User: The target is a MerR family transcriptional regulator from the Bacteroidota/Chlorobiota group, and the binder is a nanobody.

Target: MKKTPKLYYSIGEVSKKIGVEAYVLRYWESEFHQLRPRKNSSGRRIYTKDDLKLVRQIYDLLRVKKYTLEGARQALKDGRERPADQKAERDELLRLRLFLENISRQLA

Starting design: EVKLVESGGGLVQPGGSLRLSCAASGFTVSSHMVGWYRQTPGKQRDLVADIDKNGDTDYGDSVKGRFTISRDNTKNTVYLQMNSLKPEDTAVYYCARIGYRGVPHFLYWGQGTQVTVSS

Modelled complex:
């Protein structure tokens, strides 16, 4: 039997579903302009399915993929993940390491 | 150093009012999310109210309509105006700011101020 999908979630329900404290969700709301849950008539935040999907994306970018806040913001703006931020940083570190190793061999 | 100092707690009768103050140093209250939490013995700290850097607020269900969070940027202070106090509001009230230690978020806490509502 198919149940009717839940339309709205409280911040406490989202906290349980995602596995982060409610104050983290409030912080993400302040740092990611796309995350703007509406308030109902009693002033309580309500998250839509789209808001929940966005929270899952933010979680994945920050906690799983370890993006910086700015990298995560850019990934959401482009509608895709930003592995290029991590790749470019890794490439720069690798170039620096190879340069330092080359200098070390010349001095030895 | 981040420092939060709460004041304004005390004994008050039901229906009364108190204003709590959270004086901050080591950061600017308008640039961070700052909130009030409360705790009774044996329970976790519960959200009372918060205000983010954009001025947006949130309140715990049991205090909506009775409590108001605000800030005064010239005094670097966050306030909690508590009206229509009930015995259920008796708790230690803590000021908190979100901070970082590495990737996970956490809260910097003040020492707390006792609020007691009884006849």
């Amino acid at each position: 039997m198919k149940k009717t999908p839940k339309l709205y979630y409280s911040i406490g329900e989202v906290s349980k579903k995602i596995g982060v404290e409610a104050y983290v969700l409030r912080y993400w709301e302040s740092e990611f302009h796309q995350l703007r849950p509406r308030k109902n008539s009693s002033g309580r935040r309500i998250y839509t399915k789209d808001d929940l999907k966005l929270v899952r994306q933010i979680y994945d970018l920050l906690r799983v993929k370890k993006y910086t806040l700015e990298g995560a913001r850019q990934a959401l703006k482009d509608g895709r993940e930003r592995p290029a931020d991590q790749k470019a940083e890794r490439d720069e570190l690798l170039r620096l390491r190879l340069f330092l190793e080359n200098i070390s061999r010349q001095l030895a | 150093e981040v420092k939060l100092v709460e004041s304004g707690g005390g004994l008050v009768q039901p229906g009364g009012s108190l204003r709590l103050s959270c004086a901050a140093s080591g950061f600017t209250v308008s640039s961070h999310m700052v909130g009030w939490y409360r705790q009774t013995p044996g329970k976790q700290r519960d959200l009372v109210a918060d205000i983010d850097k954009n001025g947006d607020t949130d309140y715990g269900d049991s205090v909506k309509g009775r409590f108001t969070i605000s800030r005064d940027n010239t005094k670097n202070t966050v306030y909690l105006q508590m009206n229509s106090l009930k015995p259920e509001d008796t708790a230690v009230y803590y000021c908190a700011r979100i901070g970082y230690r590495g990737v996970p978020h956490f809260l910097y806490w003040g020492q707390g101020t006792q609020v007691t509502v009884s006849s």

How does this design sit?

Model: Numbered sequentially along each chain, without an antibody scheme, the binder's D50, D52, D56 and D58 in CDR2 and framework D61 face a basic target patch of R26, K39, R44 and R45. Binder K53 pairs with target E31. M33 in CDR1 and I98, H105 and L107 in CDR3 meet the target helix carrying Y23 and Y27. All structures and outcomes here are computational estimates, and none has been measured.

User: What does T57I do?

Model: It is computed to be unfavorable. In CDR2, T57 makes backbone hydrogen bonds to target K39 and R45, whereas isoleucine only grazes R26 and K39. That loss probably outweighs a new bond from binder K64 to the target S42 backbone.

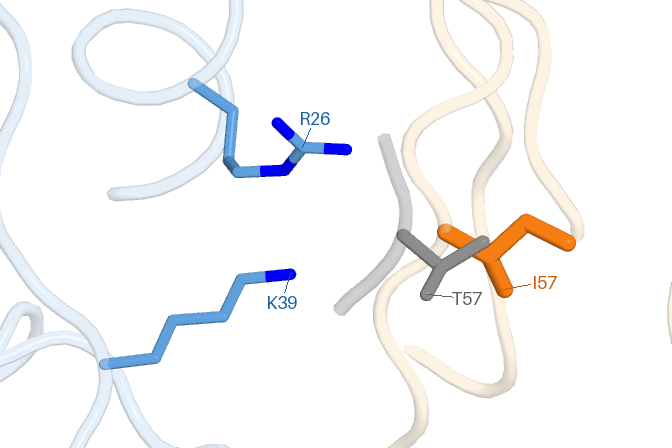
T57I beside target R26 and K39, with the old side chain gray, the new one orange and target residues blue. The close-ups each come from a single predicted structure, whose polar contacts are dashed; the text follows the consensus of the predictions, so the two can differ.

User: And D56P next door?

Model: This variant is far inferior by the score and has no reliable pose. Binder D56 forms salt bridges with target K39 and R45 and a backbone hydrogen bond to R26. Proline removes the charge and constrains the backbone, and either could matter.

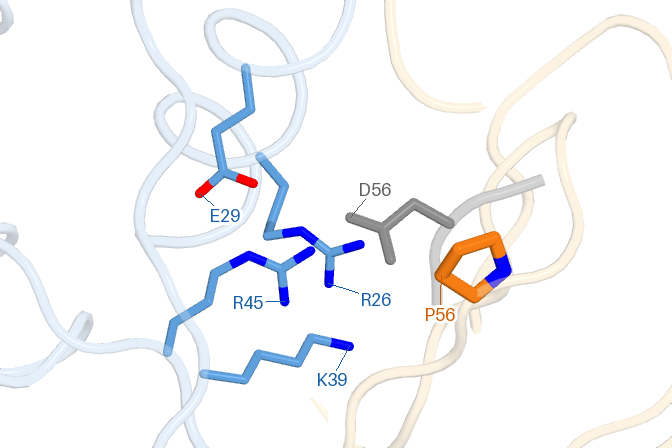
D56P with target R26, E29, K39 and R45.

User: What about D56A with H105Y?

Model: The pair is computed to be strongly unfavorable. Alanine keeps the backbone bond to target R26 but forfeits both salt bridges. Tyrosine retains the backbone bond to target Y23 and adds packing on V24 and W28, while the pose shifts. Lost charge is a plausible cause, though neither mutation is isolated.

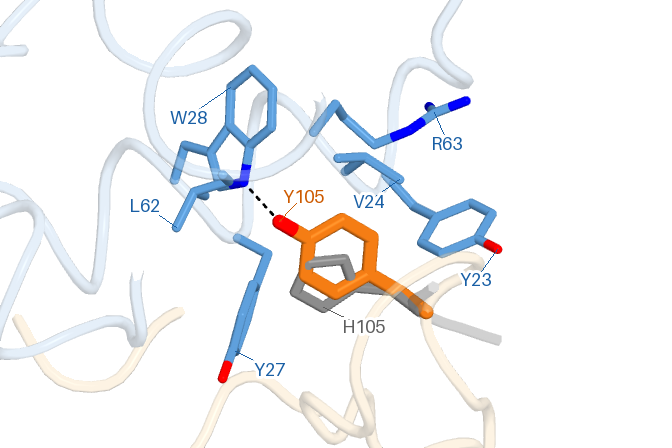
H105Y among target Y23, V24, Y27, W28, L62 and R63.

User: How do D50T and L107S fare together?

Model: By the score they are far inferior, and the binder cannot be placed with confidence. D50 has a salt bridge to target R26, and L107 rests against target Y23. Small hydroxyl side chains would supply neither the charge nor the same hydrophobic cover.

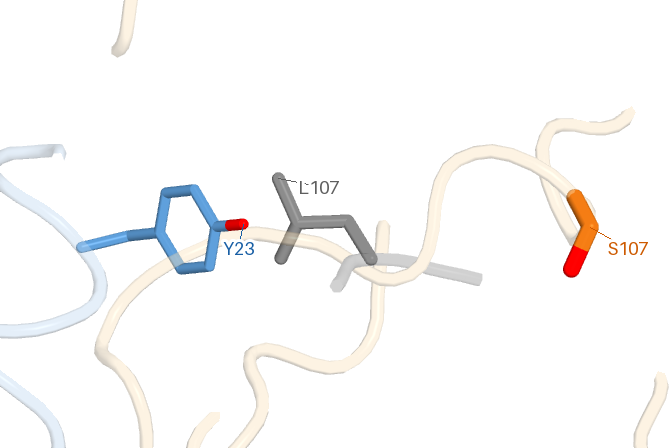
L107S near target Y23, with the variant overlaid on the earlier design's pose.

User: What happens with K53V?

Model: It is computed to be highly unfavorable. The salt bridge to target E31 disappears, valine scarcely reaches S30, and the binder moves. This suggests that a long, positive side chain helps position CDR2.

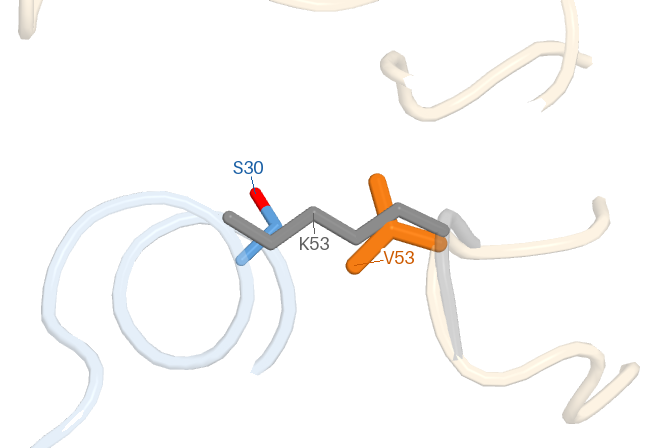
K53V near target S30, with the old binder overlaid on the new pose.

User: And I98P with V103G, in CDR3?

Model: This variant is superior by the score and becomes the incumbent, the design that subsequent mutations build on. Proline packs on target Y23 and Y27 as isoleucine does, while glycine makes a backbone-to-backbone bond with target L62, where valine has no steady contact. In the shifted pose, binder D58 loses packing on target R45, but binder Y100 settles against target L62 and bonds to the L62 and Y67 backbones. Together the mutations may reshape the loop to bring Y100 in.

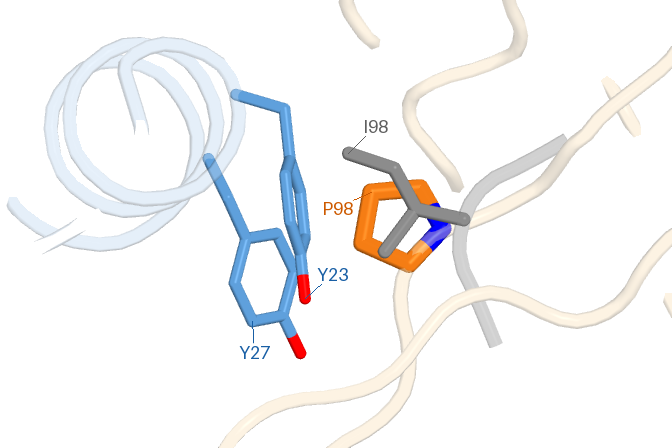
I98P with target Y23 and Y27.

User: What comes of D52Y plus T57Q?

Model: They are computed to be strongly unfavorable, with no dependable pose. In the incumbent, D52 pairs with target R26 and lies against S30, and T57 bonds to the target's strands through its backbone. Larger side chains might crowd this area, but there are no new contacts to confirm it.

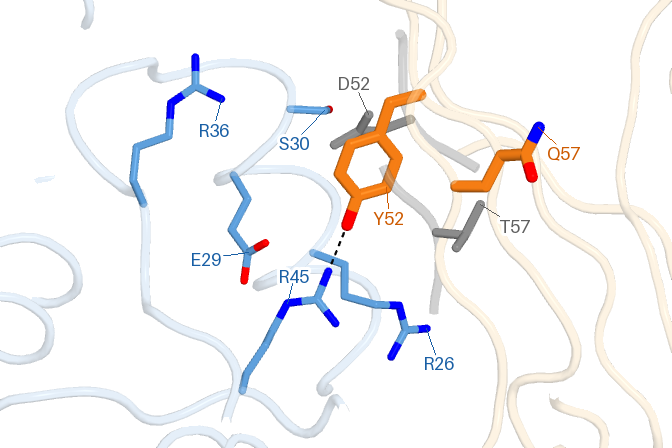
D52Y and T57Q with target R26, E29, S30, R36 and R45.

User: How about P104K?

Model: It is computed to be favorable and joins the incumbent. The CDR3 proline only brushes target R63, lysine finds no consistent partner, and binder H105 loses packing on target Y23. These contacts do not explain the gain.

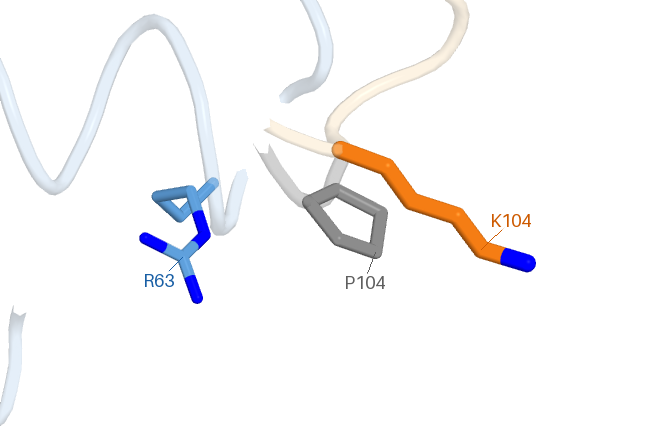
P104K beside target R63.

User: What do K53E and F106S do?

Model: The variant is inferior by the score. Binder K53 sits near the like charge of target R73 but pairs with E31, and glutamate turns that pairing into likely repulsion. Serine in CDR3 keeps phenylalanine's backbone bond to target Y23. Given K53V, the lost salt bridge is the likelier cause.

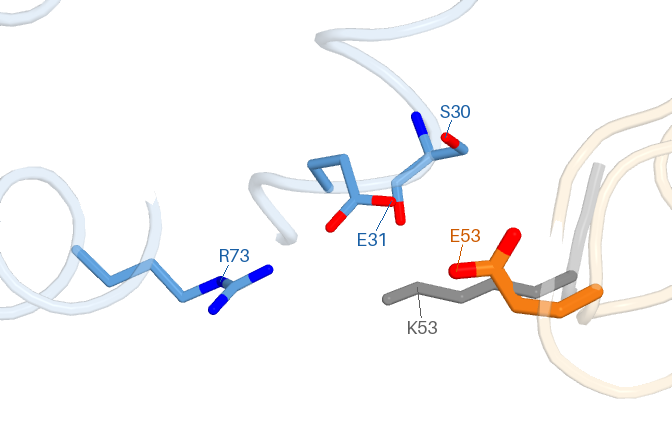
K53E with target S30, E31 and R73.

User: And M33Y with L107W?

Model: That combination is far inferior by the score. Methionine packs on target R26 and Y27, tyrosine on R26 alone, and tryptophan still meets Y23. Backbone bonds from binder T57 to target R45 and binder H105 to target Y23 vanish, suggesting that the added bulk disturbs the seating.

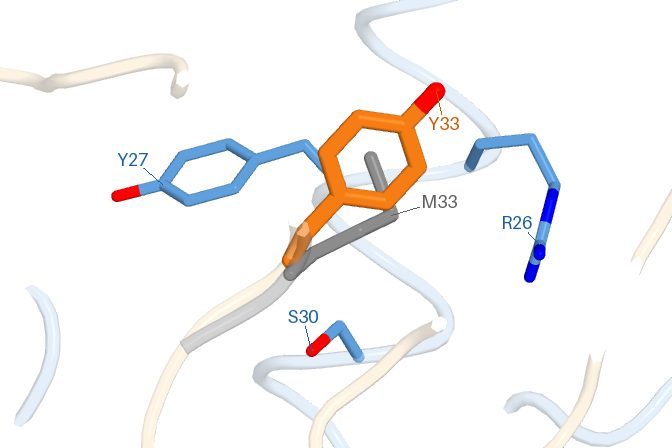
M33Y with target R26, Y27 and S30, the old binder overlaid on the new pose.

User: What if L107W comes with P98V instead?

Model: The result is computed to be unfavorable. Both positions keep their partners on the target helix, yet binder D56 loses its salt bridges to target K39 and R45, and binder T57 its bond to R45. Changes in CDR3 seem to be felt across the interface in CDR2.

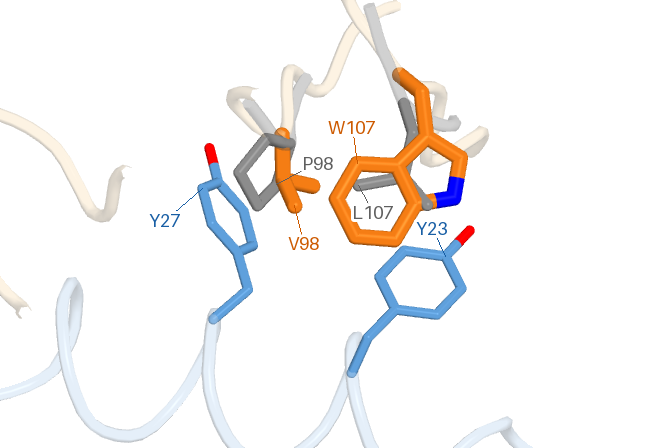
P98V and L107W with target Y23 and Y27.

User: How does D52I with G99Y compare?

Model: It is superior by the score, and both mutations enter the incumbent. Isoleucine gives up the salt bridge to target R26 but packs against R26, E29 and S30. Binder D50 and D56 still pair with R26, so a third acid may be dispensable, and binder K53 gains a backbone bond to target S30. Y99 in CDR3, like glycine, only skims target Y27. The contacts point toward I52, but no variant separates the two mutations.

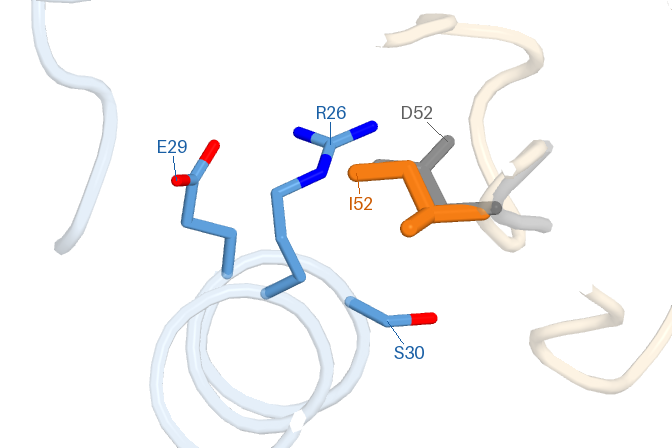
D52I with target R26, E29 and S30.

User: What about P98S and Y100K?

Model: Together they are computed to be unfavorable. Serine keeps target Y27 but loses Y23. Binder Y100 lies against target Y27, L62, Y67, T68 and L69; lysine stops packing on Y67 and T68 and drops the hydrogen bonds to Y27 and L62. An aromatic ring probably fills this largely hydrophobic site better.

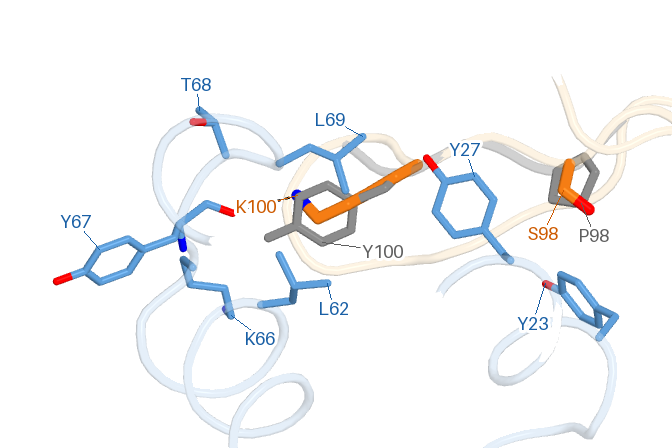
Y100K and P98S with target Y23, Y27, L62, Y67, T68 and L69.

User: What does T57I do on this incumbent?

Model: It is about level by the score and is not carried forward. Isoleucine makes only glancing contact with target R26, K39 and R45. Here T57 bonds to K39 alone, its R45 bond already gone, so there may be less to lose than in the starting design.

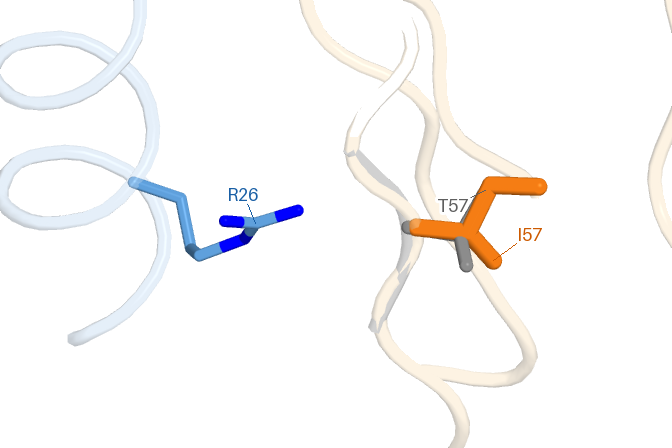
T57I beside target R26.

User: And G103E with H105M?

Model: This pair is inferior by the score. Glutamate gains a salt bridge with target K66, which glycine hardly touches. Methionine keeps the backbone bond to target Y23 but lacks histidine's packing and hydrogen bonds with W28 and R63. Binder Y100 gains a bond to target W28 while losing its L62 contacts and its bond to Y27. The new charge pair apparently cannot offset that disrupted network.

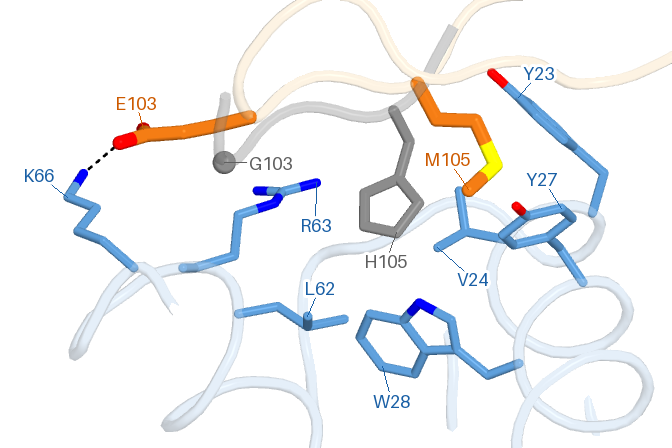
H105M and G103E with target Y23, V24, Y27, W28, L62, R63 and K66.

User: How do M33F and P98M fare?

Model: They are computed to be highly unfavorable. Phenylalanine still packs on target R26 and Y27, and M98 adds target V24 to Y23 and Y27. However, binder H105 loses its backbone bond to Y23, perhaps because the larger residues displace the loop.

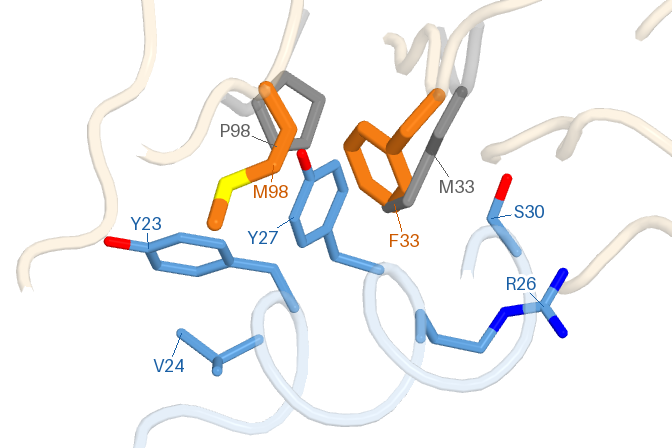
M33F and P98M with target Y23, V24, R26, Y27 and S30.

User: What about M33E and P98W at the same positions?

Model: By the score, this variant is far inferior, and its placement is uncertain. It puts a charge and a bulky ring where methionine and proline both rest on target Y27. Either could spoil that fit.

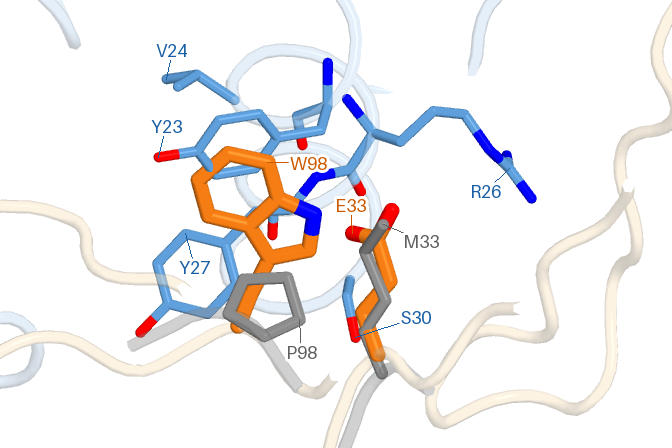
M33E and P98W with target Y23, R26 and Y27, the variant overlaid on the earlier design's pose.

User: And K53L with P98W?

Model: The pair is computed to be strongly unfavorable. Leucine keeps the backbone bond to target S30 but cannot form a salt bridge with E31. Tryptophan packs on target Y23 and Y27, yet binder H105 loses its bond to Y23 and binder L107 its packing there. Lost charge and crowding may both contribute.

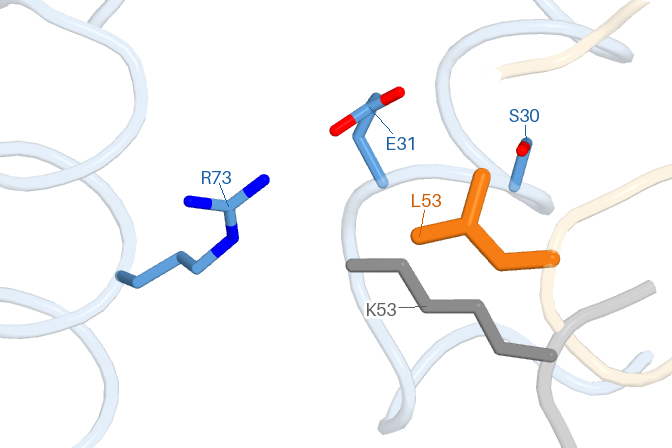
K53L with target S30, E31 and R73.

User: Which design is best overall?

Model: The incumbent carrying D52I, I98P, G99Y, V103G and P104K is far superior to the start by the score, and its predicted interface is confident.

Final design: EVKLVESGGGLVQPGGSLRLSCAASGFTVSSHMVGWYRQTPGKQRDLVADIIKNGDTDYGDSVKGRFTISRDNTKNTVYLQMNSLKPEDTAVYYCARPYYRGGKHFLYWGQGTQVTVSS

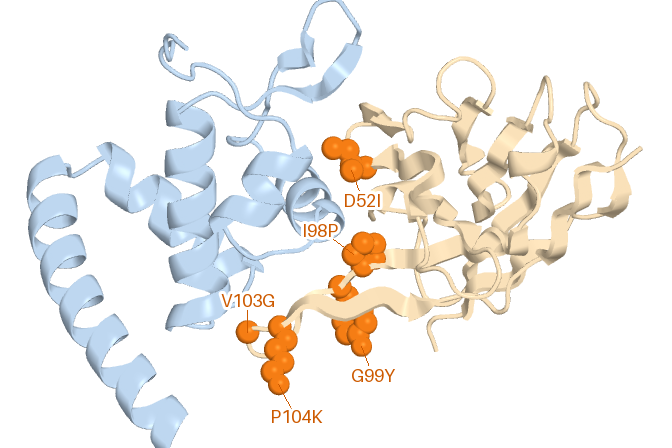
The whole final complex, with the target pale blue, the binder pale orange and side chains that differ from the start as orange spheres.

User: What does this target want from a binder?

Model: The predictions favor acids at binder positions 50 and 56 facing target R26, K39 and R45, and lysine at 53 for target E31. Binder D58 and D61 add salt bridges, though no variant tests them. Position 52 accommodates isoleucine, at least alongside Y99.

Against target Y23 and Y27, they favor nonpolar residues of modest size: binder M33, P98 and L107. CDR3 does best with Y100 reaching target L62 and Y67 and H105 bonding to target W28 and R63, in a loop that also carries G103 and K104.

They disfavor removing the charges at binder positions 50, 53 or 56, placing aromatic bulk at 33, 52, 98 or 107, and replacing Y100 or H105. Most of that evidence comes from paired mutations, so the case is most direct for keeping K53 and D56.